# A nanobody against a plasmid stabilization protein, one substitution at a time

The starting design was a 121-residue nanobody that sat against a largely helical face of a plasmid stabilization protein from Pseudomonadota. All structures and binding effects described here were computed rather than measured.

Target sequence: MSGYRLFPQAELRLAEIVDYTRSNWGDAQAIAYLDGMLAHIETIAERASPWRTIPAELGVAGYYCRFERHLLYWRVLEDGDIGIVTILHERMQQVNPLREAFASPD

Starting nanobody: QWQLVESGGGLVQAGGSLRLSCTASGFTYPIRLMGWYRQTAGNEREWVAWIYSRDVSLYADSVKGRFTISRDNAKNTVYLQMNSLKPEDTAVYYCAAATRSSRTGEPEIYWGQGTPVTVSS

Co-folded model of the target and the binder:
Amino acid sequence: MSGYRLFPQAELRLAEIVDYTRSNWGDAQAIAYLDGMLAHIETIAERASPWRTIPAELGVAGYYCRFERHLLYWRVLEDGDIGIVTILHERMQQVNPLREAFASPD
Amino acid sequence: QWQLVESGGGLVQAGGSLRLSCTASGFTYPIRLMGWYRQTAGNEREWVAWIYSRDVSLYADSVKGRFTISRDNAKNTVYLQMNSLKPEDTAVYYCAAATRSSRTGEPEIYWGQGTPVTVSS
Repeated sequence: MSGYRLFPQAELRLAEIVDYTRSNWGDAQAIAYLDGMLAHIETIAERASPWRTIPAELGVAGYYCRFERHLLYWRVLEDGDIGIVTILHERMQQVNPLREAFASPD
Repeated sequence: QWQLVESGGGLVQAGGSLRLSCTASGFTYPIRLMGWYRQTAGNEREWVAWIYSRDVSLYADSVKGRFTISRDNAKNTVYLQMNSLKPEDTAVYYCAAATRSSRTGEPEIYWGQGTPVTVSS
């Protein structure tokens, strides 16, 4: 099993994204967005997609990629699985939320 | 040919608990998301909780901390443990499954028949 884990903040952000999408565009769009995002995370965990390094100016060590309107941020865990640390909307200020997320335990 | 079979509804006093279950069978494509919705008379169906295939659980604000969704992938069964029930939880509860339509190949939501839950004061 190619492994990933959603950290608590990533789970919270995912729930917020799904609820927002449901409220504005309905259940079908929310389901499609959720399914697409989780499928993309699976390809990341399987090393089937290129990994991008978080730019140094953000002050944390890890990887990221875009899925639609959101940025997924992760790190590699001791067992080789990935941990999705947080998910941020592309228009959010990234620095402070990212630093807070990466400072927290999983 | 597909089925979603719900059970566990009933009458319960406020503060009580119920456990709903729903078993899926006969779907062409794997079911990545199962969940629960509820509906009261005169209102649209309201989302309650979703669970994805890797145990990612999402809840409506009105039920957080009181309801727990879980899934047995081997049995293709989803559960909703409802604790600290309130009269406003009274509704018909519907099992939902999201999977690809065998007709169009696109994601669709499939619904169970509903199981009534009544929470008395």

Numbering is sequential along each chain and follows no antibody scheme.

In the middle of the interface, the binder's CDR2 laid Trp50 across target Val18, Arg22, Ala30 and Ile31, while Ala98 and Ile109 of CDR3 also met Ile31. Binder Arg32 formed salt bridges with target Asp35 and Glu42, and binder Tyr52 hydrogen-bonded to the same aspartate. The framework took part too, with Tyr37 hydrogen-bonded to target Asp27 and Trp47 against target Arg22. Each mutant was compared with its parent, the best design up to that point.

## 1. W50V

Modeling suggested that, with W50V, the binder lost affinity for the target. The CDR2 tryptophan had spanned target Val18, Arg22, Ala30 and Ile31. The mutant could not be placed reliably, so the explanation is an inference: valine is hydrophobic too, but was probably too small to cover the surface beneath the indole.

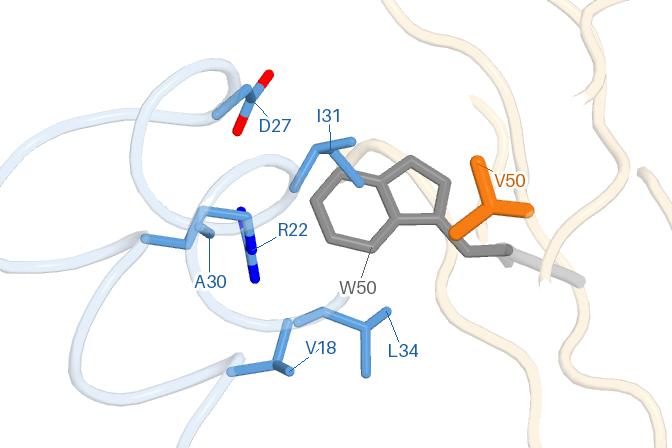
W50V beside target Val18, Arg22, Ala30 and Ile31, with the old side chain in gray, the new one in orange and target residues in blue. The close-ups each come from a single predicted structure, whose polar contacts are dashed; the text goes by what most predictions agree on, which may be fewer bonds.

## 2. A98M

The short version for A98M: likely no change in predicted binding. In CDR3, methionine kept alanine's contact with target Ile31 and reached Asp35. Binder Arg54 picked up target Ser2 and a salt bridge to Glu42, while binder Trp50 lost target Ala30. There seemed to be room for a longer side chain but no net benefit, and alanine stayed.

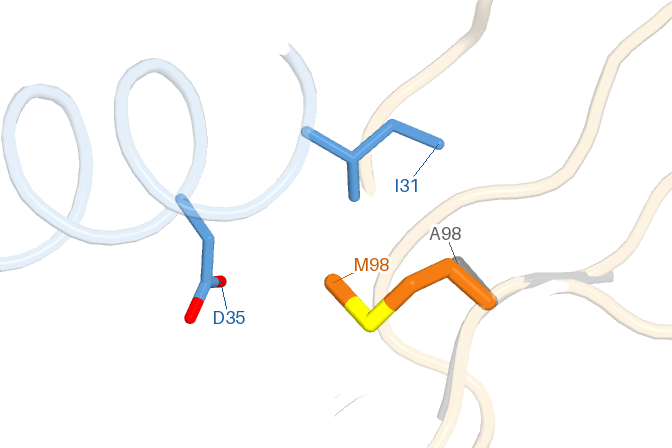
A98M with target Ile31 and Asp35.

## 3. R54K

Introduced into this binder, R54K was a neutral change for predicted binding. Arg54 of CDR2 had rested against target Tyr4, whereas lysine kept the positive charge but found no lasting partner. The tyrosine contact apparently contributed little.

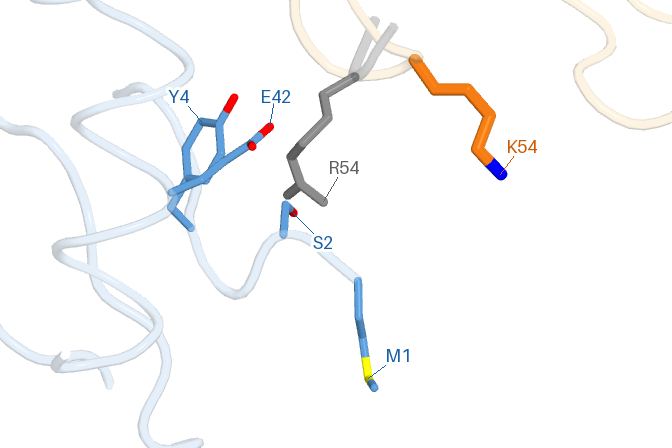
R54K near target Met1, Ser2, Tyr4 and Glu42.

## 4. R54V

With R54V, the binder was expected to bind the target about equally well. Valine gave up both the charge and the contact with target Tyr4, and made no steady contact of its own. Neither length nor charge seemed necessary here, though with nothing gained the parent kept its arginine.

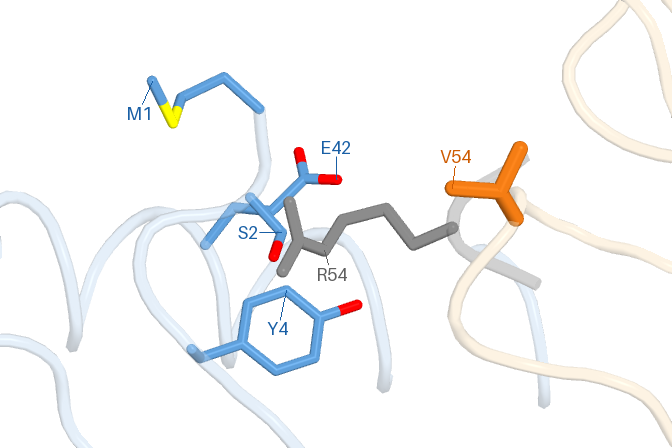
R54V near target Met1, Ser2, Tyr4 and Glu42.

## 5. Y52E

The computed verdict on Y52E was reduced binding. Tyr52 of CDR2 had hydrogen-bonded to target Asp35 and lain against both it and Leu38. The mutant gave no trustworthy bound arrangement. Losing the ring and bringing a carboxylate toward the aspartate could both have hurt.

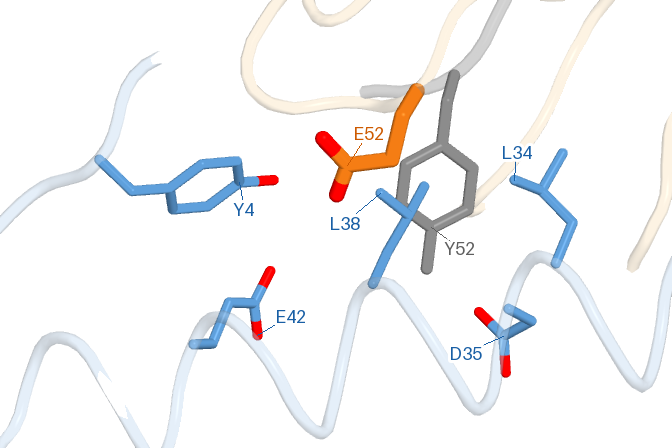
Y52E with target Leu34, Asp35, Leu38 and Glu42.

## 6. V56I

Introducing V56I left the binder's predicted affinity about where it was. Val56 of CDR2 only grazed target Leu6, on a strand, whereas isoleucine settled against Leu6 and the helical Leu14 and Leu38. The contacts did not explain why this extra hydrophobic packing brought no benefit, and the substitution was not kept.

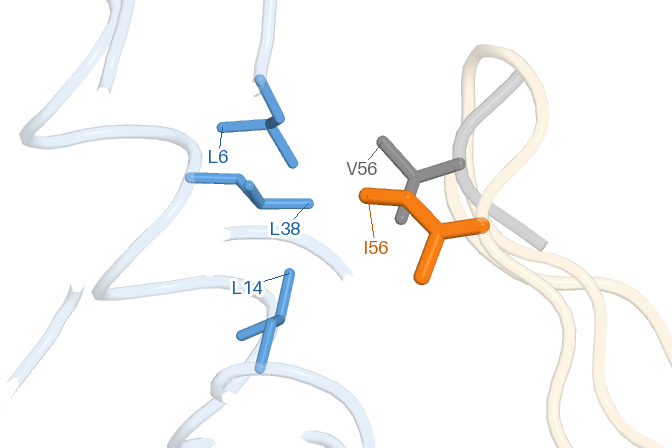
V56I among target Leu6, Leu14 and Leu38.

## 7. L58M

Modeling suggested that the binder retained its affinity after L58M. At this CDR2 position, methionine covered target Ala15 and Val18 just as leucine had. One nonpolar side chain apparently stood in for another of similar size, and the parent was unchanged.

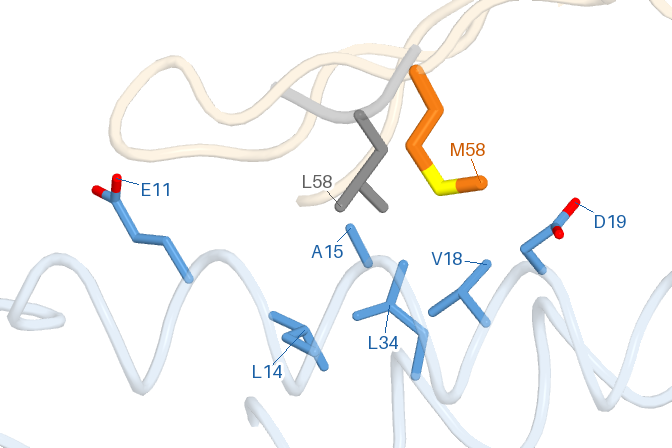
L58M beside target Leu14, Ala15, Val18 and Asp19.

## 8. L33D

In short, the prediction for L33D was worse binding. Leu33 of CDR1 only brushed target Ile31 and Leu34, so there was little direct packing to lose. The mutant's placement was too uncertain to interpret, but a negative charge would plausibly be unwelcome beside these hydrophobic residues and target Asp35.

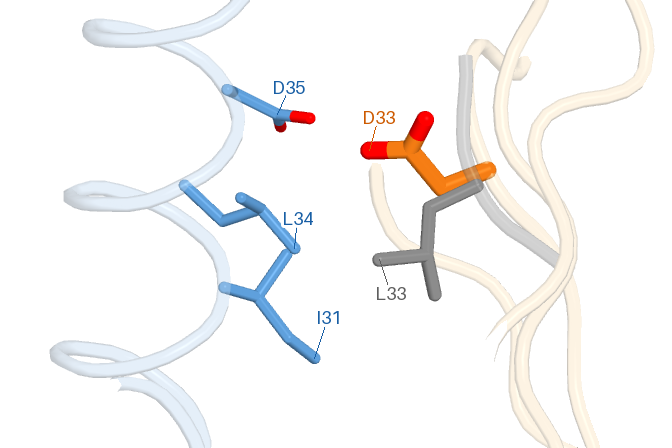
L33D with target Ile31, Leu34 and Asp35.

## 9. L58I

In this binder, L58I was a predicted improvement for binding, and the mutant became the parent. Isoleucine kept leucine's contacts with target Ala15 and Val18 and added Asp19, while binder Tyr52 gained target Val18 and lost Leu38. Branching nearer the backbone may have fitted this helical surface better than leucine or methionine did. The Asp19 contact did not persist in later models, so I would not lean on it.

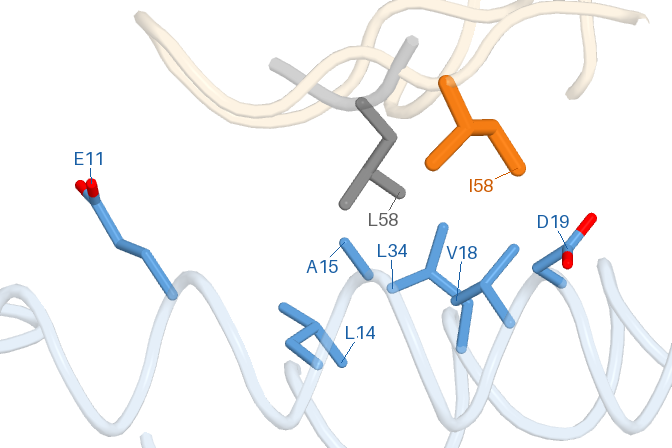
L58I beside target Leu14, Ala15, Val18 and Asp19.

## 10. P107I

Once P107I was made, the binder was expected to bind better, and the substitution was carried forward with L58I. Pro107 of CDR3 had lain against target Ala32 and Asp35. Isoleucine instead covered Ala28, Ile31 and Ala32, a nonpolar patch of helix that probably suited its aliphatic side chain.

Other contacts shifted too. Binder Leu33 closed onto target Ile31, and binder Tyr52 left target Leu14 and recovered its packing and hydrogen bond with Asp35. Binder Arg32 lost target Leu38 and its salt bridge to Glu42.

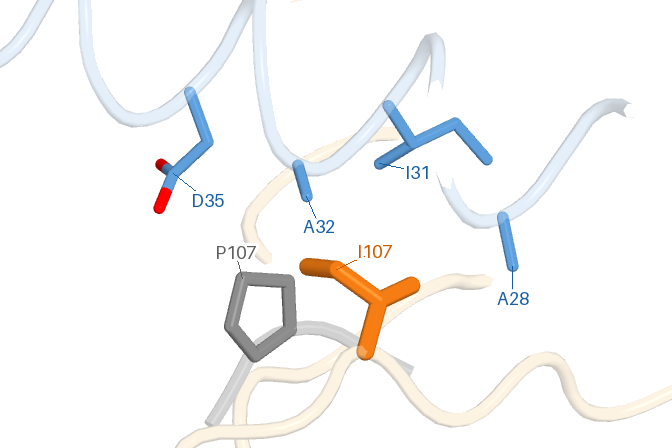
P107I with target Ala28, Ile31, Ala32 and Asp35.

## 11. Y29V

The modeled verdict on Y29V was essentially unchanged binding. Neither tyrosine nor valine at this CDR1 position engaged the target consistently, which probably explains why the ring was dispensable. The parent kept Tyr29.

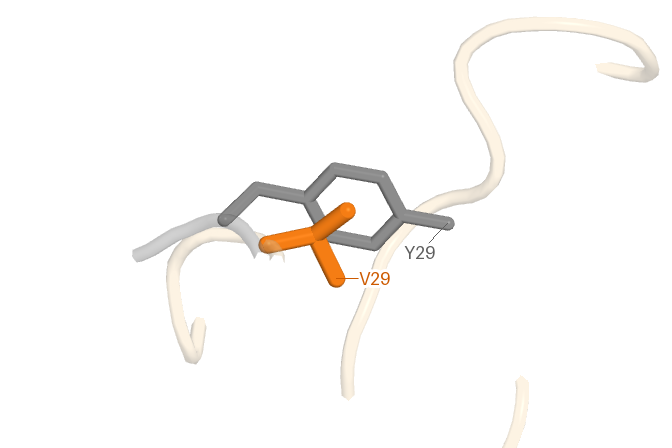
Y29V, with no target residue close enough to be drawn.

## 12. R32H

Introducing R32H lowered the binder's predicted affinity. Arg32 of CDR1 had formed a salt bridge with target Asp35, which histidine scarcely reached. Being shorter and mostly uncharged at neutral pH, histidine was presumably a poor partner for the carboxylate.

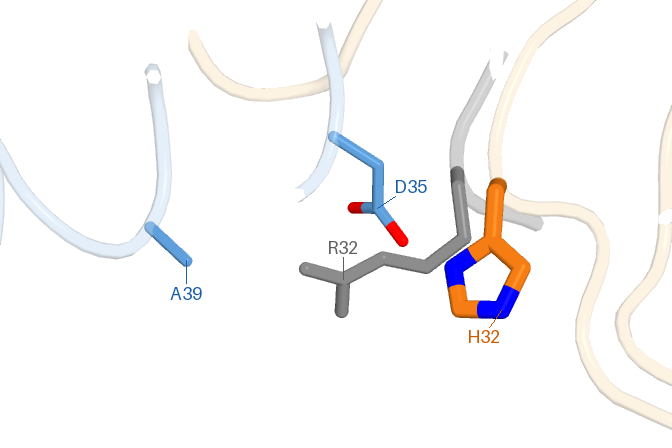
R32H near target Asp35 and Ala39.

## 13. R54N

Modeling suggested that R54N cost the binder affinity. Where arginine had leaned on target Tyr4, asparagine hydrogen-bonded to Tyr4 and Glu42, and binder Trp47 gained a contact with target Asp19. These contacts did not account for the loss. Nor was the missing charge an obvious cause, since valine had been tolerated in an earlier parent. New hydrogen bonds need not pay, because they replace bonds to water.

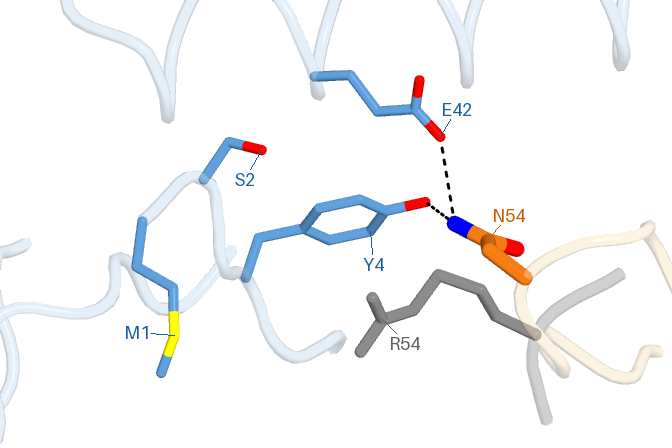
R54N near target Met1, Ser2, Tyr4 and Glu42.

## 14. I58Q

The short version for I58Q: far worse predicted binding. Glutamine still touched target Val18 but lost Ala15, and over in CDR3, binder Arg100 lost a salt bridge to target Asp35. Leucine, methionine and isoleucine had all been accommodated here, so the likely problem was a polar amide pressed against a nonpolar surface.

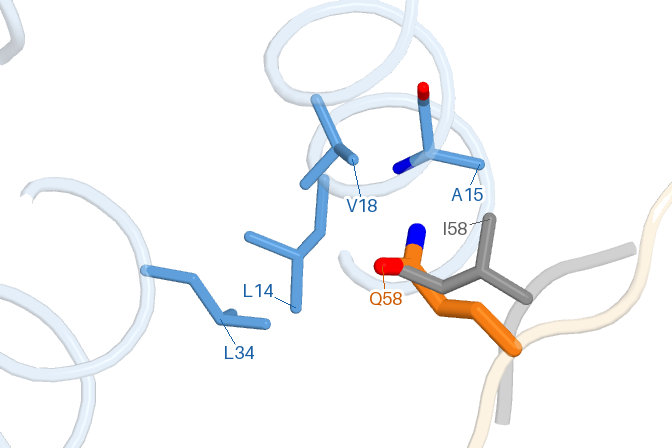
I58Q beside target Leu14, Ala15, Val18 and Leu34.

## 15. L33D

Introduced into the L58I/P107I parent, L33D was again a setback for predicted binding. This time the model offered a reason: a leucine resting on target Ile31 became a carboxylate close to target Asp35, where the like charges would repel. Binder Tyr37 also lost its hydrogen bond to target Asp27, and binder Trp50 came away from target Val18 and Arg22. New contacts of binder Val56 with target Tyr4, and of binder Ile107 with target Asp35, evidently did not compensate.

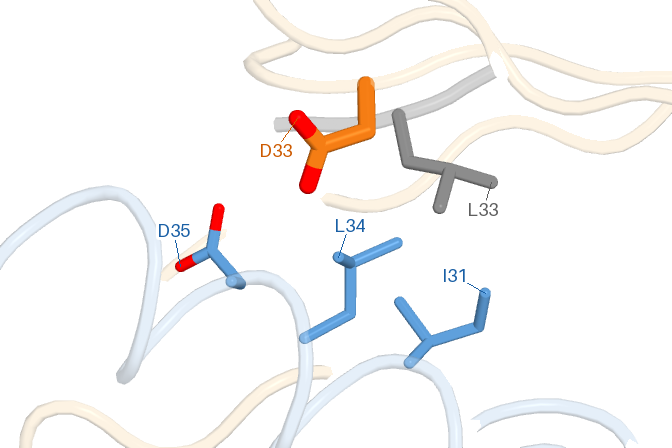
L33D with target Ile31, Leu34 and Asp35.

## 16. V56F

With V56F, the binder was predicted to bind the target better, and L58I/P107I/V56F became the parent. Valine had by then been resting on target Leu38, whereas phenylalanine lay against Leu14, Ala15 and Leu34, bridging two helical segments. Isoleucine had added hydrophobic contacts here without benefit, so the ring's reach and shape may have mattered, although the two were tried in different parents.

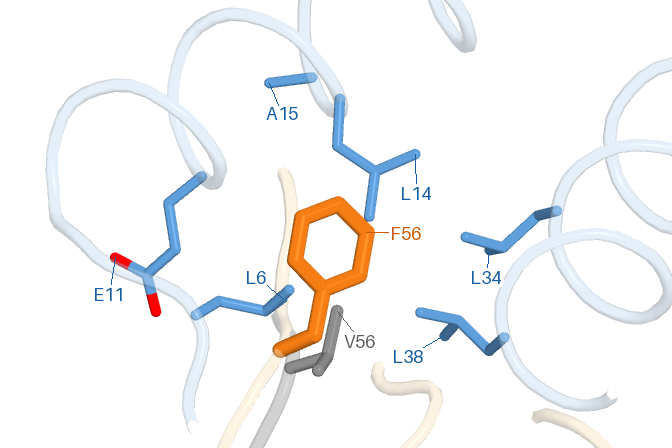
V56F among target Leu6, Leu14, Ala15, Leu34 and Leu38.

## 17. R32K

The computed verdict on R32K was no real change in binding. Lysine reproduced both the packing and the salt bridge that arginine made with target Asp35. A positive charge on a long, flexible side chain appeared to be enough, and the parent kept Arg32.

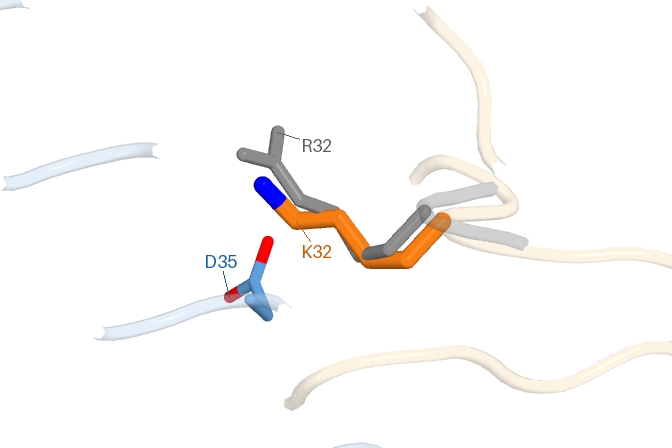
R32K with target Asp35.

## 18. Y52N

Introducing Y52N lowered the binder's modeled affinity. In this parent, tyrosine lay across target Leu34, Asp35 and Leu38 and hydrogen-bonded to the aspartate, whereas asparagine made only glancing contact with Leu38. Since a neutral replacement lost ground as glutamate had, the ring and its hydroxyl probably mattered in their own right, though neither mutant separated the two.

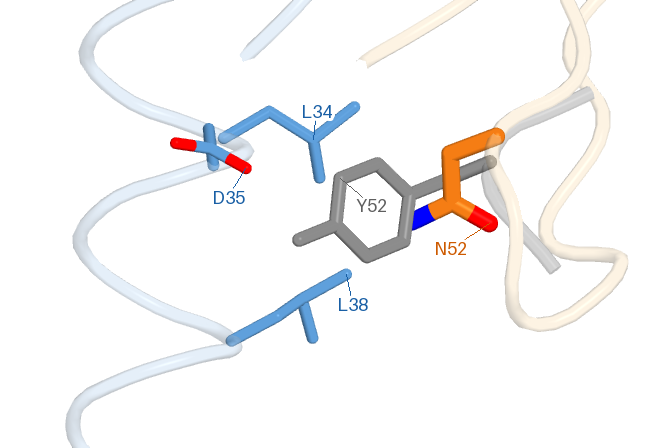
Y52N with target Leu34, Asp35 and Leu38.

## 19. R32N

Modeling suggested that, upon R32N, the binder lost affinity for the target. Asparagine hydrogen-bonded to target Asp35 but gave up arginine's salt bridge and packing. Taken with histidine and lysine, this suggested that a short, neutral partner could not replace a long, charged one.

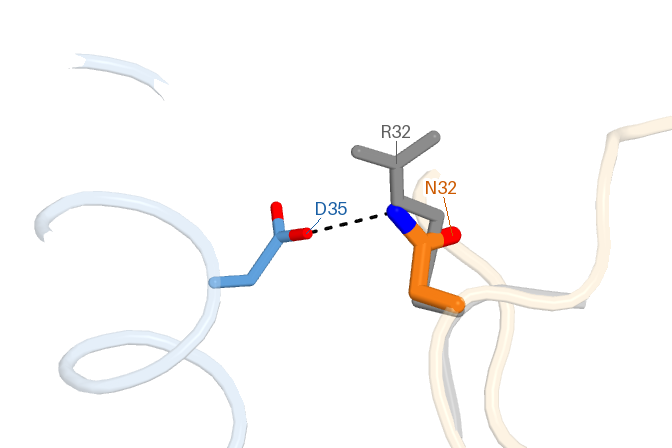
R32N with target Asp35.

## The best design of the series

The top-ranked design carried V56F/L58I/P107I. It was predicted to bind far better than the start, and its interface was modeled with confidence.

Final nanobody: QWQLVESGGGLVQAGGSLRLSCTASGFTYPIRLMGWYRQTAGNEREWVAWIYSRDFSIYADSVKGRFTISRDNAKNTVYLQMNSLKPEDTAVYYCAAATRSSRTGEIEIYWGQGTPVTVSS

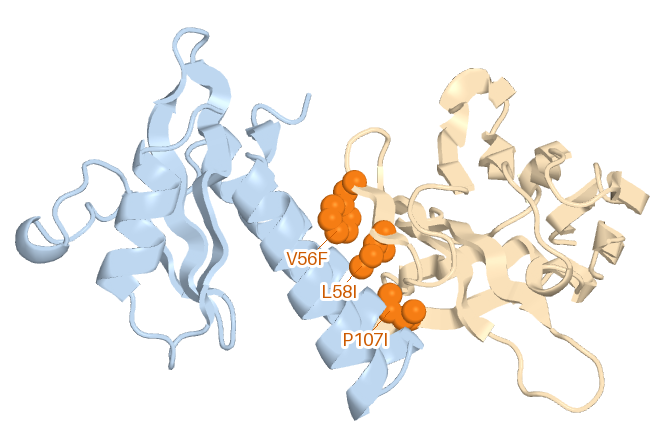
The whole final complex, with the target in pale blue, the binder in pale orange and the V56F/L58I/P107I side chains as orange spheres.

## What this target wants from a binder

The predictions favored well-fitted hydrophobic side chains over the target's helices. On the binder, that meant a broad Trp50 across target Val18 and Ile31, Phe56 bridging target Leu14 and Leu34, Ile58 on target Ala15 and Val18, and Ile107 on target Ala28, Ile31 and Ala32. Binder Leu33, Ala98 and Ile109 completed the cluster around target Ile31.

The polar focus was target Asp35, where the models favored arginine or lysine at binder position 32 and tyrosine at 52. Binder Arg100 also paired with that aspartate, and framework Tyr37 and Trp47 met target Asp27 and Arg22, but no substitution tested these three.

The predictions argued against shrinking the binder's aromatics at 50 and 52, placing an acid at 33 or 52, removing the charge at 32, using asparagine at 54 and, most strongly, putting a polar amide at 58. Extra contacts alone were a poor guide: the predicted gains all came from changing the shape of a side chain that was already nonpolar and already near a hydrophobic patch.